The starting design was an antibody Fv that sat against a mostly helical patch of an EthD domain-containing protein from Helotiales. All structures and outcomes described here were predicted by computation, and none was checked by experiment.

Target sequence: MTGIATIFYPADATFNLAHYRDKHMPLVLSLWKDIGLSHYFITEMDPECGYCMQVILLWDNIDHFREALESPSAETLMADVPNFSDKGPVILFGTQVGSSK

Starting design: VH: EVQLQESGPSLVKPSQTLSLTCSVTGDSISIEWWSWIRKFPGNKLEYMGYIDKDGDTRYHPSLKSRISITRDTSKNQYYLQLNSVTTEDTATYYCASDYMYVWGAGTTVTVSS VL: DIVLTQSPATLSVTPGDSVSLSCRASQSVIFLLHWYQQKSHESPRLLIKYATKLESGIPSRFSGSGSGTDFTLSINSVETEDFGMYFCQQSLSGQGTFGGGTKLEIK

Predicted complex (target, then binder):
């Protein structure tokens, strides 16, 4: 069943979109595609929402997202965060239970 | 059901190498990662390191110069070597599955001069 | 390195009391925090995984809460078999780290 991880960065973060879009997220996919990550979608948020940036990660199974966070590759990804954000993310996740198609 | 069993010597002299074997049944060691953990007198636990599905290892920084974790997938076993032991290495040694959900029974190793 | 600080170090209670044990991480471990019980001469026993998920076969008087850096194990109405050591462990990035433990003892 499809797993969804949603990651938000706070609106008051100093955020480097170019690094996030062009370096960080491609690195995430390269490290986690073989663990079950299939797609990501980056959204620049309206600031009144309290967040500046969102990414949605699609997983073949949400348990594989948990496993990815426990893998050594997670250290590499966390070490890259200061290159694009001075604030940490909020992480939400679950199993997709419905879709239009 | 996964089961892990430690084996090896109960007494090792200082400066020697401690060698332990973990025998795993109920699952293959080639698909997850597998760890060694020790419990000191006084109940402090230390995560020593792991070997992953690709054979790559990661070690506690304080042990990095002395520790080796290896495996033999044909025997479904993985191994701990700890070089140059001292009395401070006296502990109960556990092997454990990835995610730390199943532990072996533990084997007590005394380092005594 | 992530440091887990458990408090209190020792908790003396009477059977029937309800208690909470604290585990605080030096940096966020998200939800990758697990609770174990260890009785004398036994292997550690997993109680709670991923902060809140009660393991099969563990009595429902045990529960976990928290996320990020602050986590709690709660025992509702302590029973005599609950006395022993309790450890938290984090599993972020494949590096396990244990707290120093809380000893739950009979008063």
């Amino acid at each position: 069943m499809t797993g969804i991880a949603t990651i938000f960065y706070p609106a008051d973060a100093t955020f480097n979109l170019a690094h996030y879009r062009d370096k960080h997220m491609p690195l995430v996919l390269s490290l986690w595609k073989d663990i079950g990550l299939s797609h990501y979608f980056i959204t620049e948020m309206d600031p009144e929402c309290g967040y500046c940036m969102q990414v949605i990660l699609l997983w073949d199974n949400i348990d594989h997202f948990r496993e990815a966070l426990e893998s050594p590759s997670a250290e590499t990804l966390m070490a890259d965060v200061p290159n694009f954000s001075d604030k940490g993310p909020v992480i939400l996740f679950g199993t997709q239970v419905g879709s239009s198609k | 059901e996964v089961q892990l069993q430690e084996s090896g010597p109960s007494l090792v002299k200082p400066s020697q190498t401690l060698s332990l074997t973990c025998s795993v049944t109920g699952d293959s060691i080639s698909i997850e990662w597998w760890s060694w953990i020790r419990k000191f007198p006084g109940n402090k636990l230390e995560y020593m390191g792991y070997i992953d599905k690709d054979g790559d290892t990661r070690y506690h920084p304080s042990l990095k110069s002395r520790i080796s974790i290896t495996r033999d997938t044909s025997k479904n076993q993985y191994y701990l070597q700890l070089n140059s032991v001292t009395t401070e290495d006296t502990a109960t040694y556990y092997c454990a599955s990835d995610y730390m959900y199943v532990w072996g029974a533990g084997t007590t190793v005394t380092v005594s001069s | 390195d992530i440091v887990l600080t458990q408090s209190p170090a020792t908790l003396s209670v009477t059977p029937g009391d309800s208690v909470s044990l604290s585990c605080r991480a030096s940096q966020s471990v998200i939800f990758l925090l697990h609770w174990y019980q260890q009785k004398s001469h036994e292997s550690p026993r997993l109680l709670i995984k991923y902060a809140t998920k009660l393991e099969s076969g563990i009595p429902s008087r045990f529960s976990g809460s928290g996320s990020g850096t602050d986590f709690t194990l709660s025992i509702n109405s302590v029973e005599t078999e609950d006395f022993g050591m309790y450890f938290c462990q984090q599993s972020l990035s494949g590096q396990g780290t244990f707290g120093g433990g809380t000893k739950l003892e009979i008063k």

Residues are numbered sequentially along each chain, not by an antibody scheme, and binder residues are marked heavy or light. The interface centered on target E70, which made hydrogen bonds with light Y50 and S91 and a backbone hydrogen bond with light G94. Beside it, light I30, F31, L32 and L92 formed a hydrophobic cluster around target L69, while heavy R58 paired with target E75.

The first candidate was heavy Y99→T + light G94→A. The tyrosine had rested against target E70, and the glycine had bonded to that residue's backbone. Computed binding went down, and the complex could not be modelled reliably. Lost aromatic packing or a less flexible loop may have been responsible.

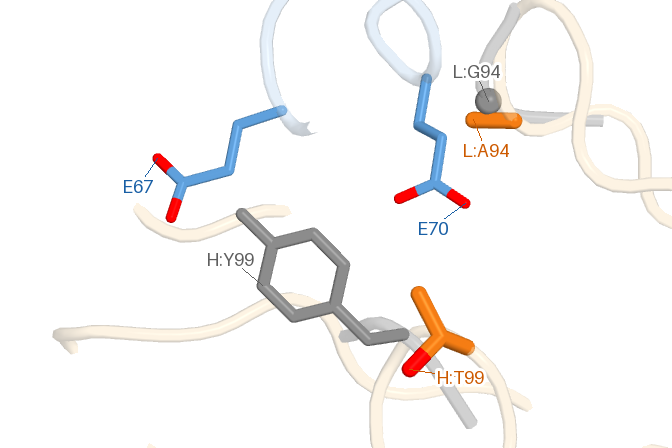
Heavy Y99→T and light G94→A near target E67 and E70, with old side chains gray, new ones orange and target residues blue. Throughout, dashed lines are the polar contacts of just the one model drawn; a bond that most other predictions lack is treated as absent in the text.

Light H34→F + light S91→T altered a histidine that grazed target E70 and a serine that hydrogen-bonded to it. The pair was predicted to be deleterious, with no dependable binding geometry. Threonine retains a hydroxyl, but its extra methyl, or the nonpolar phenyl ring, may have suited the glutamate's surroundings poorly.

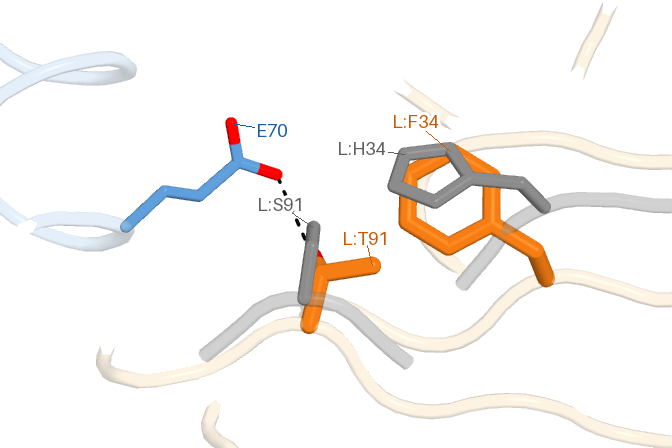
Light H34→F and light S91→T beside target E70.

In heavy Y50→H + light G94→P, the tyrosine had only brushed target P72, whereas the glycine held the backbone of target E70. This candidate was predicted to bind far more weakly, and its placement was uncertain. Proline restricts the backbone and lacks an amide hydrogen, making it a plausible cause, though its effect was not isolated.

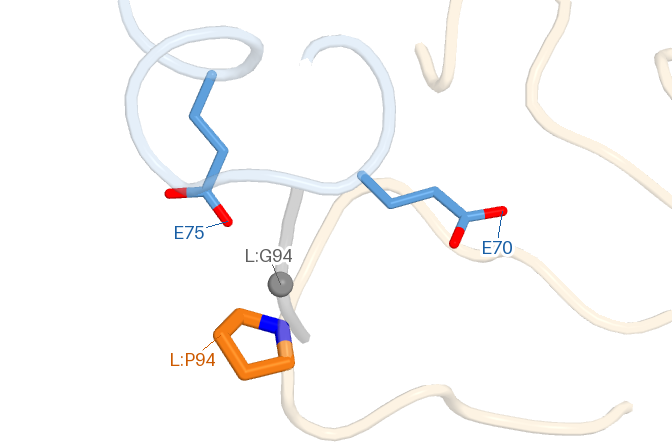
Light G94→P near target E70 and E75.

Heavy R58→K exchanged the salt-bridge partner of target E75 for another cation. The replacement was computed to be unfavorable and yielded no trustworthy arrangement. Charge alone was apparently insufficient, perhaps because arginine reaches farther and offers more hydrogen bonds.

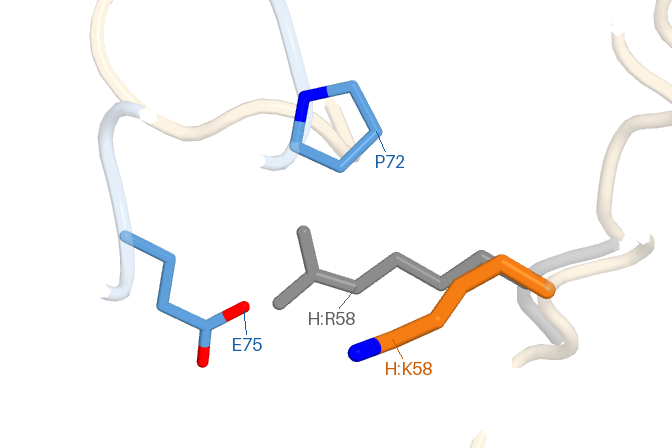
Heavy R58→K laid onto the earlier design's pose, with target P72 and E75.

Heavy Y50→L + heavy D98→K, still made on the starting design, replaced the tyrosine at the edge of target P72 and an aspartate with no stable target contact. Computed binding went up, and this became the running best. The leucine made no lasting contact, the lysine lightly touched target E67 and E70, and heavy W33 now leaned on target S71. Reversing a negative charge near two glutamates probably helped, although the replacements were made together.

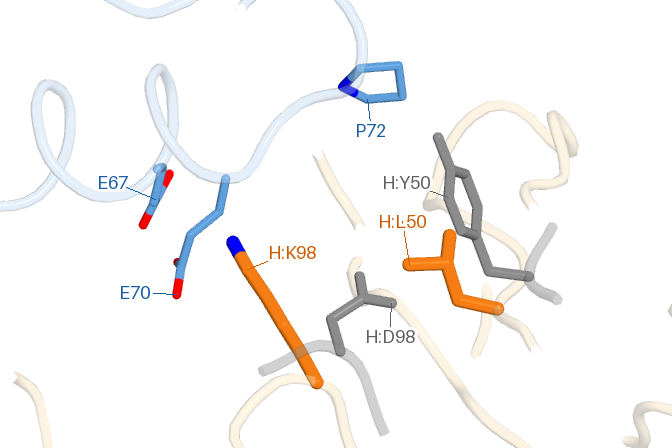
Heavy Y50→L and heavy D98→K with target E67, E70 and P72.

On that background, heavy R58→Y + light S91→R changed the arginine paired with target E75 and the serine bonded to target E70. The combination was predicted to weaken binding greatly, and no clear binding mode emerged. Tyrosine cannot form the salt bridge, and arginine may have been too large for the serine's space despite its complementary charge.

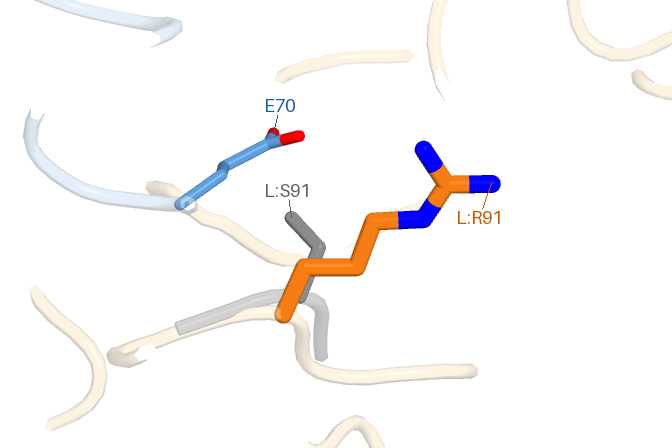
Light S91→R beside target E70.

Light S93→V changed a residue that lay against target E75 and shared a backbone hydrogen bond with target L69. Computed binding fell sharply. Valine still touched target E75, but the backbone bond disappeared, as did the contact of light F31 with target R66. Branching so close to the main chain may have displaced the loop.

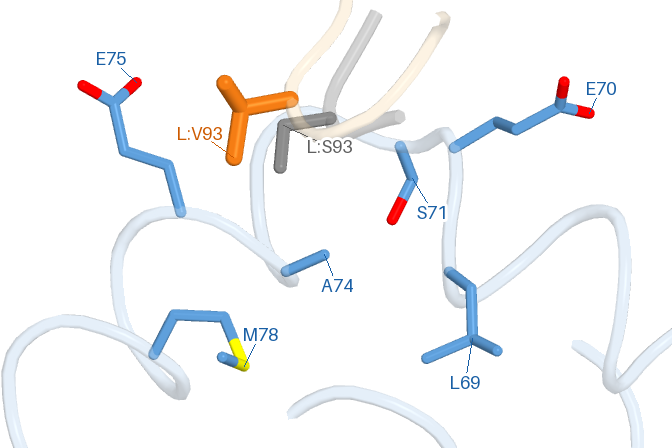
Light S93→V among target L69, A74, E75 and M78.

Heavy K98→N + light Y50→N replaced the lysine skirting target E67 and E70, along with a tyrosine that lay across target R66 and E70 and hydrogen-bonded to the latter. The result was computed to be strongly unfavorable, without a reliable model of the complex. Losing the charge, the ring or both could account for it.

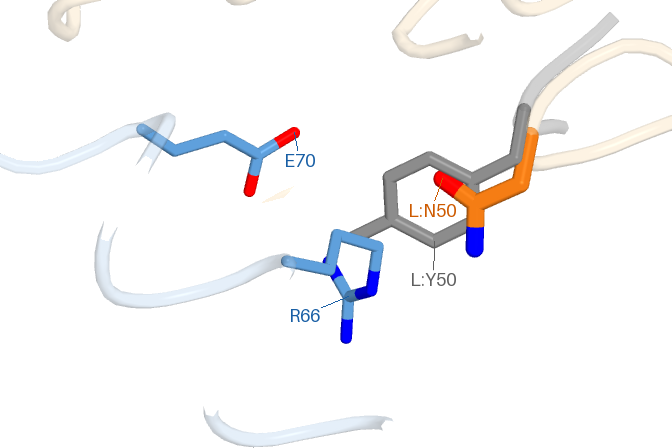
Light Y50→N near target R66 and E70.

Light S93→A returned to the serine that contacted target E75 and the backbone of target L69. It was predicted to strengthen binding and joined the running best. Alanine preserved both interactions and added contact with target A74. Taken with the valine result, this suggested room for a small nonpolar side chain but not a branched one.

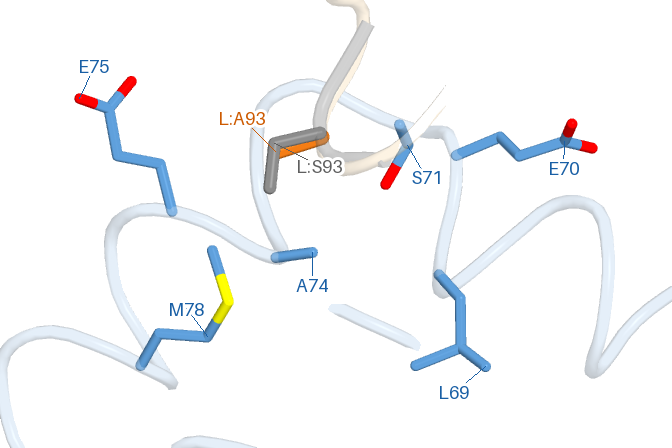
Light S93→A among target L69, A74, E75 and M78.

Heavy W33→M + light S91→Y involved a tryptophan that by then rested on target E70 and S71, and the serine bonded to target E70. Computed binding dropped steeply. Methionine made no steady contact, and tyrosine touched target E70 without the hydrogen bond. Light I30 also lost contact with target L69, and light F31 with target R66, suggesting a wider shift of the interface.

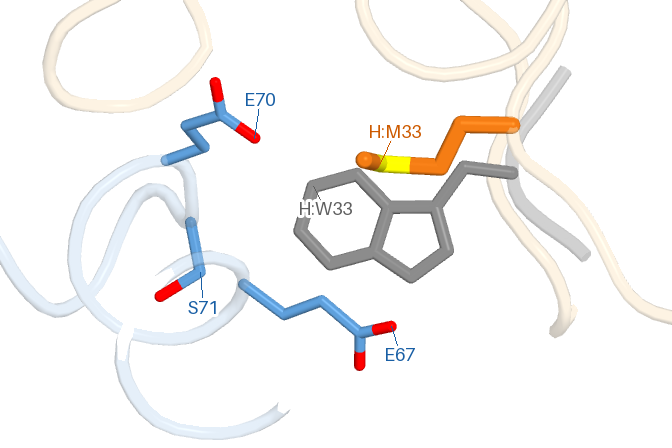
Heavy W33→M with target E67, E70 and S71.

Light L32→M swapped the leucine nestled against target L69 and E70 for a more flexible hydrophobic residue. It was predicted to be highly deleterious. Yet methionine retained both contacts, and light L92 gained one with target L69, so the contacts did not explain the loss.

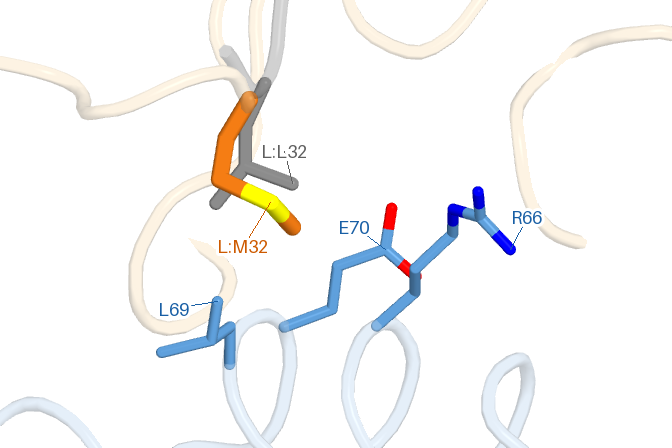
Light L32→M beside target R66, L69 and E70.

Light S91→D + light G94→R placed charges at two positions that hydrogen-bonded to target E70. The candidate was predicted to bind much more weakly and could not be placed with confidence. Aspartate may have repelled the glutamate, and arginine may have crowded the loop.

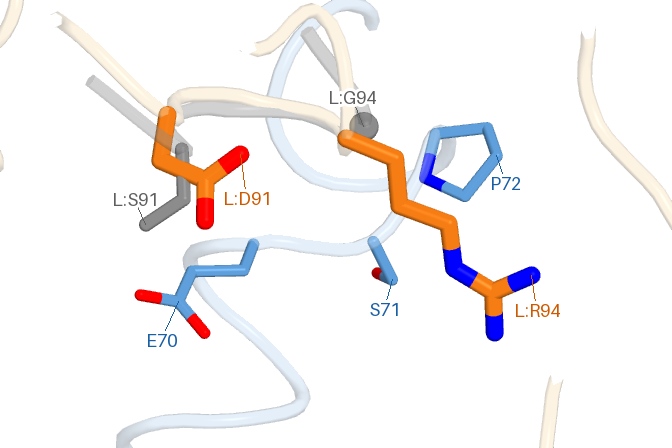
Light S91→D and light G94→R near target E70, S71 and P72.

Heavy Y99→K replaced a ring that, in the running best, both touched and hydrogen-bonded to target E70. The replacement was predicted to be beneficial and was carried forward. Lysine instead lay against target E67 and formed a salt bridge with it. Engaging another glutamate probably outweighed the lost contacts, something the short, neutral threonine tried earlier could not have done through charge.

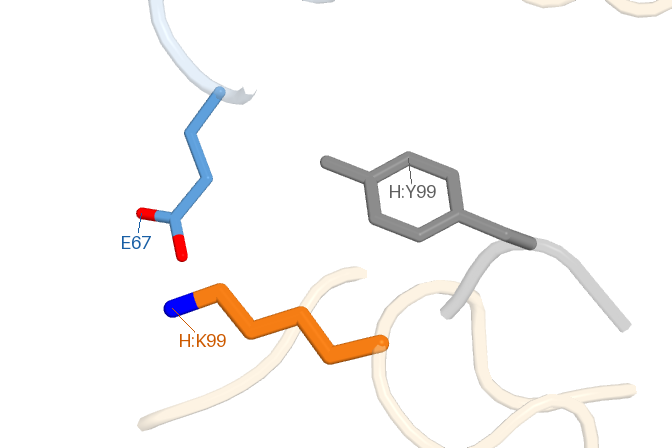
Heavy Y99→K beside target E67, with the old binder laid onto the new pose.

Light L32→R put a cation in place of the leucine touching target L69 and E70. Computed binding went far down, leaving no credible docked structure. Since methionine had also fared badly, the site seemed to depend on leucine's shape as well as its nonpolar character.

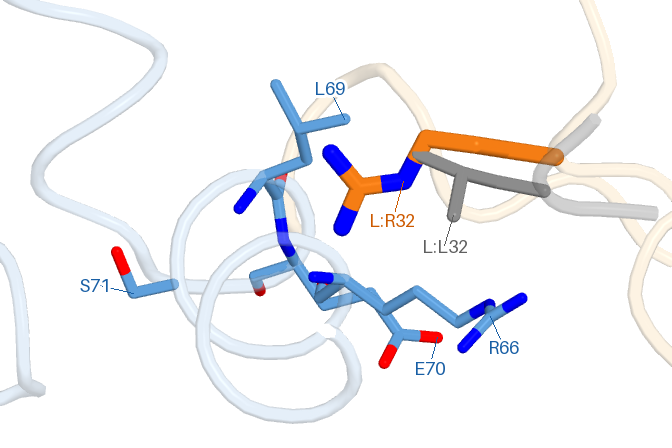
Light L32→R laid onto the earlier design's pose, with target R66, L69, E70 and S71.

Heavy L50→Y restored the original tyrosine where leucine had no consistent contact. It was predicted to be roughly neutral, and the running best kept leucine. Tyrosine again brushed target P72, while target E70 lost its contact with heavy W33 and a salt bridge that heavy K98 had by then formed. The outcome hinted that heavy D98→K had driven the earlier paired gain, perhaps through overall charge more than one particular bridge.

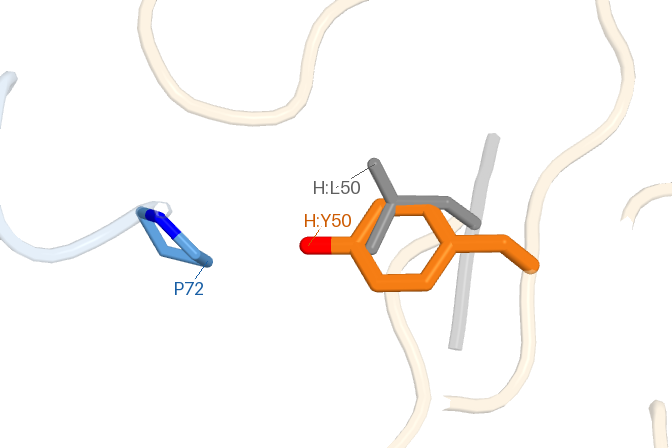
Heavy L50→Y next to target P72.

Light Y50→D replaced the tyrosine that spanned target R66 and E70 and hydrogen-bonded to the glutamate. It was computed to be unfavorable and was not kept. Aspartate formed a salt bridge with target R66, which apparently did not repay the lost packing and hydrogen bond.

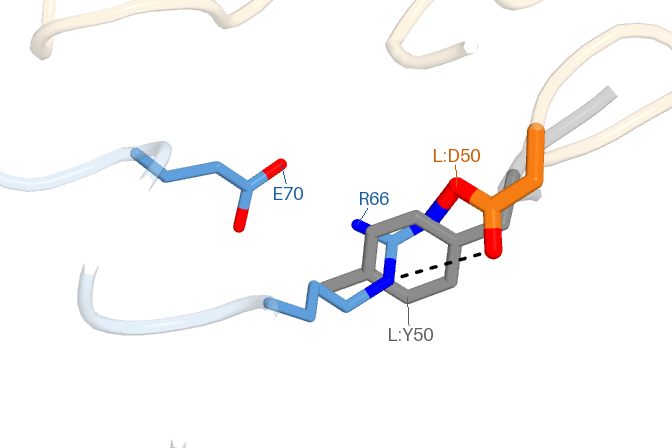
Light Y50→D with target R66 and E70.

The best design overall carried heavy Y50→L + heavy D98→K + heavy Y99→K + light S93→A. It was predicted to bind far more tightly than the starting design, with a confidently modelled interface.

Final design: VH: EVQLQESGPSLVKPSQTLSLTCSVTGDSISIEWWSWIRKFPGNKLEYMGLIDKDGDTRYHPSLKSRISITRDTSKNQYYLQLNSVTTEDTATYYCASKKMYVWGAGTTVTVSS VL: DIVLTQSPATLSVTPGDSVSLSCRASQSVIFLLHWYQQKSHESPRLLIKYATKLESGIPSRFSGSGSGTDFTLSINSVETEDFGMYFCQQSLAGQGTFGGGTKLEIK

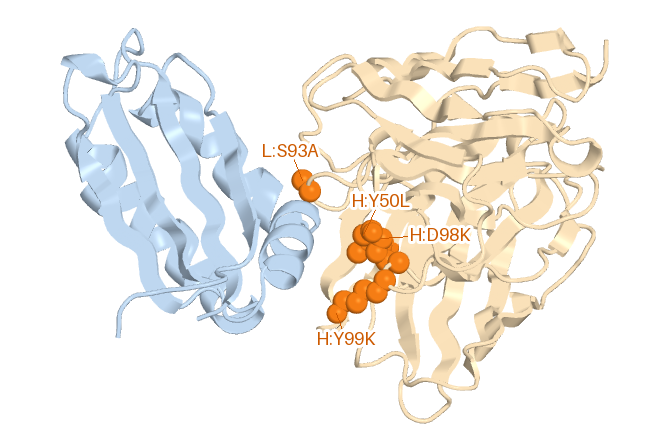
The whole final complex, with the target pale blue, the binder pale orange and side chains that differ from the start as orange spheres.

Against this target, the predictions favored a binder that surrounded target E70 with hydrogen bonds and met the exposed glutamates with positive charge. That meant tyrosine at light 50, a small serine at light 91 and glycine at light 94, though the latter two were only ever changed alongside other positions. It also meant lysines at heavy 98 and 99 for target E70 and E67, and arginine at heavy 58 for target E75. Nonpolar contacts were best served by leucine at light 32, within the cluster around target L69, and alanine at light 93. Heavy W33 added packing, while heavy 50 accepted either leucine or tyrosine. The predictions disfavored added bulk at light 91, 93 and 94, a flexible or charged substitute at light 32, and giving up the ring of light Y50, even for a salt bridge.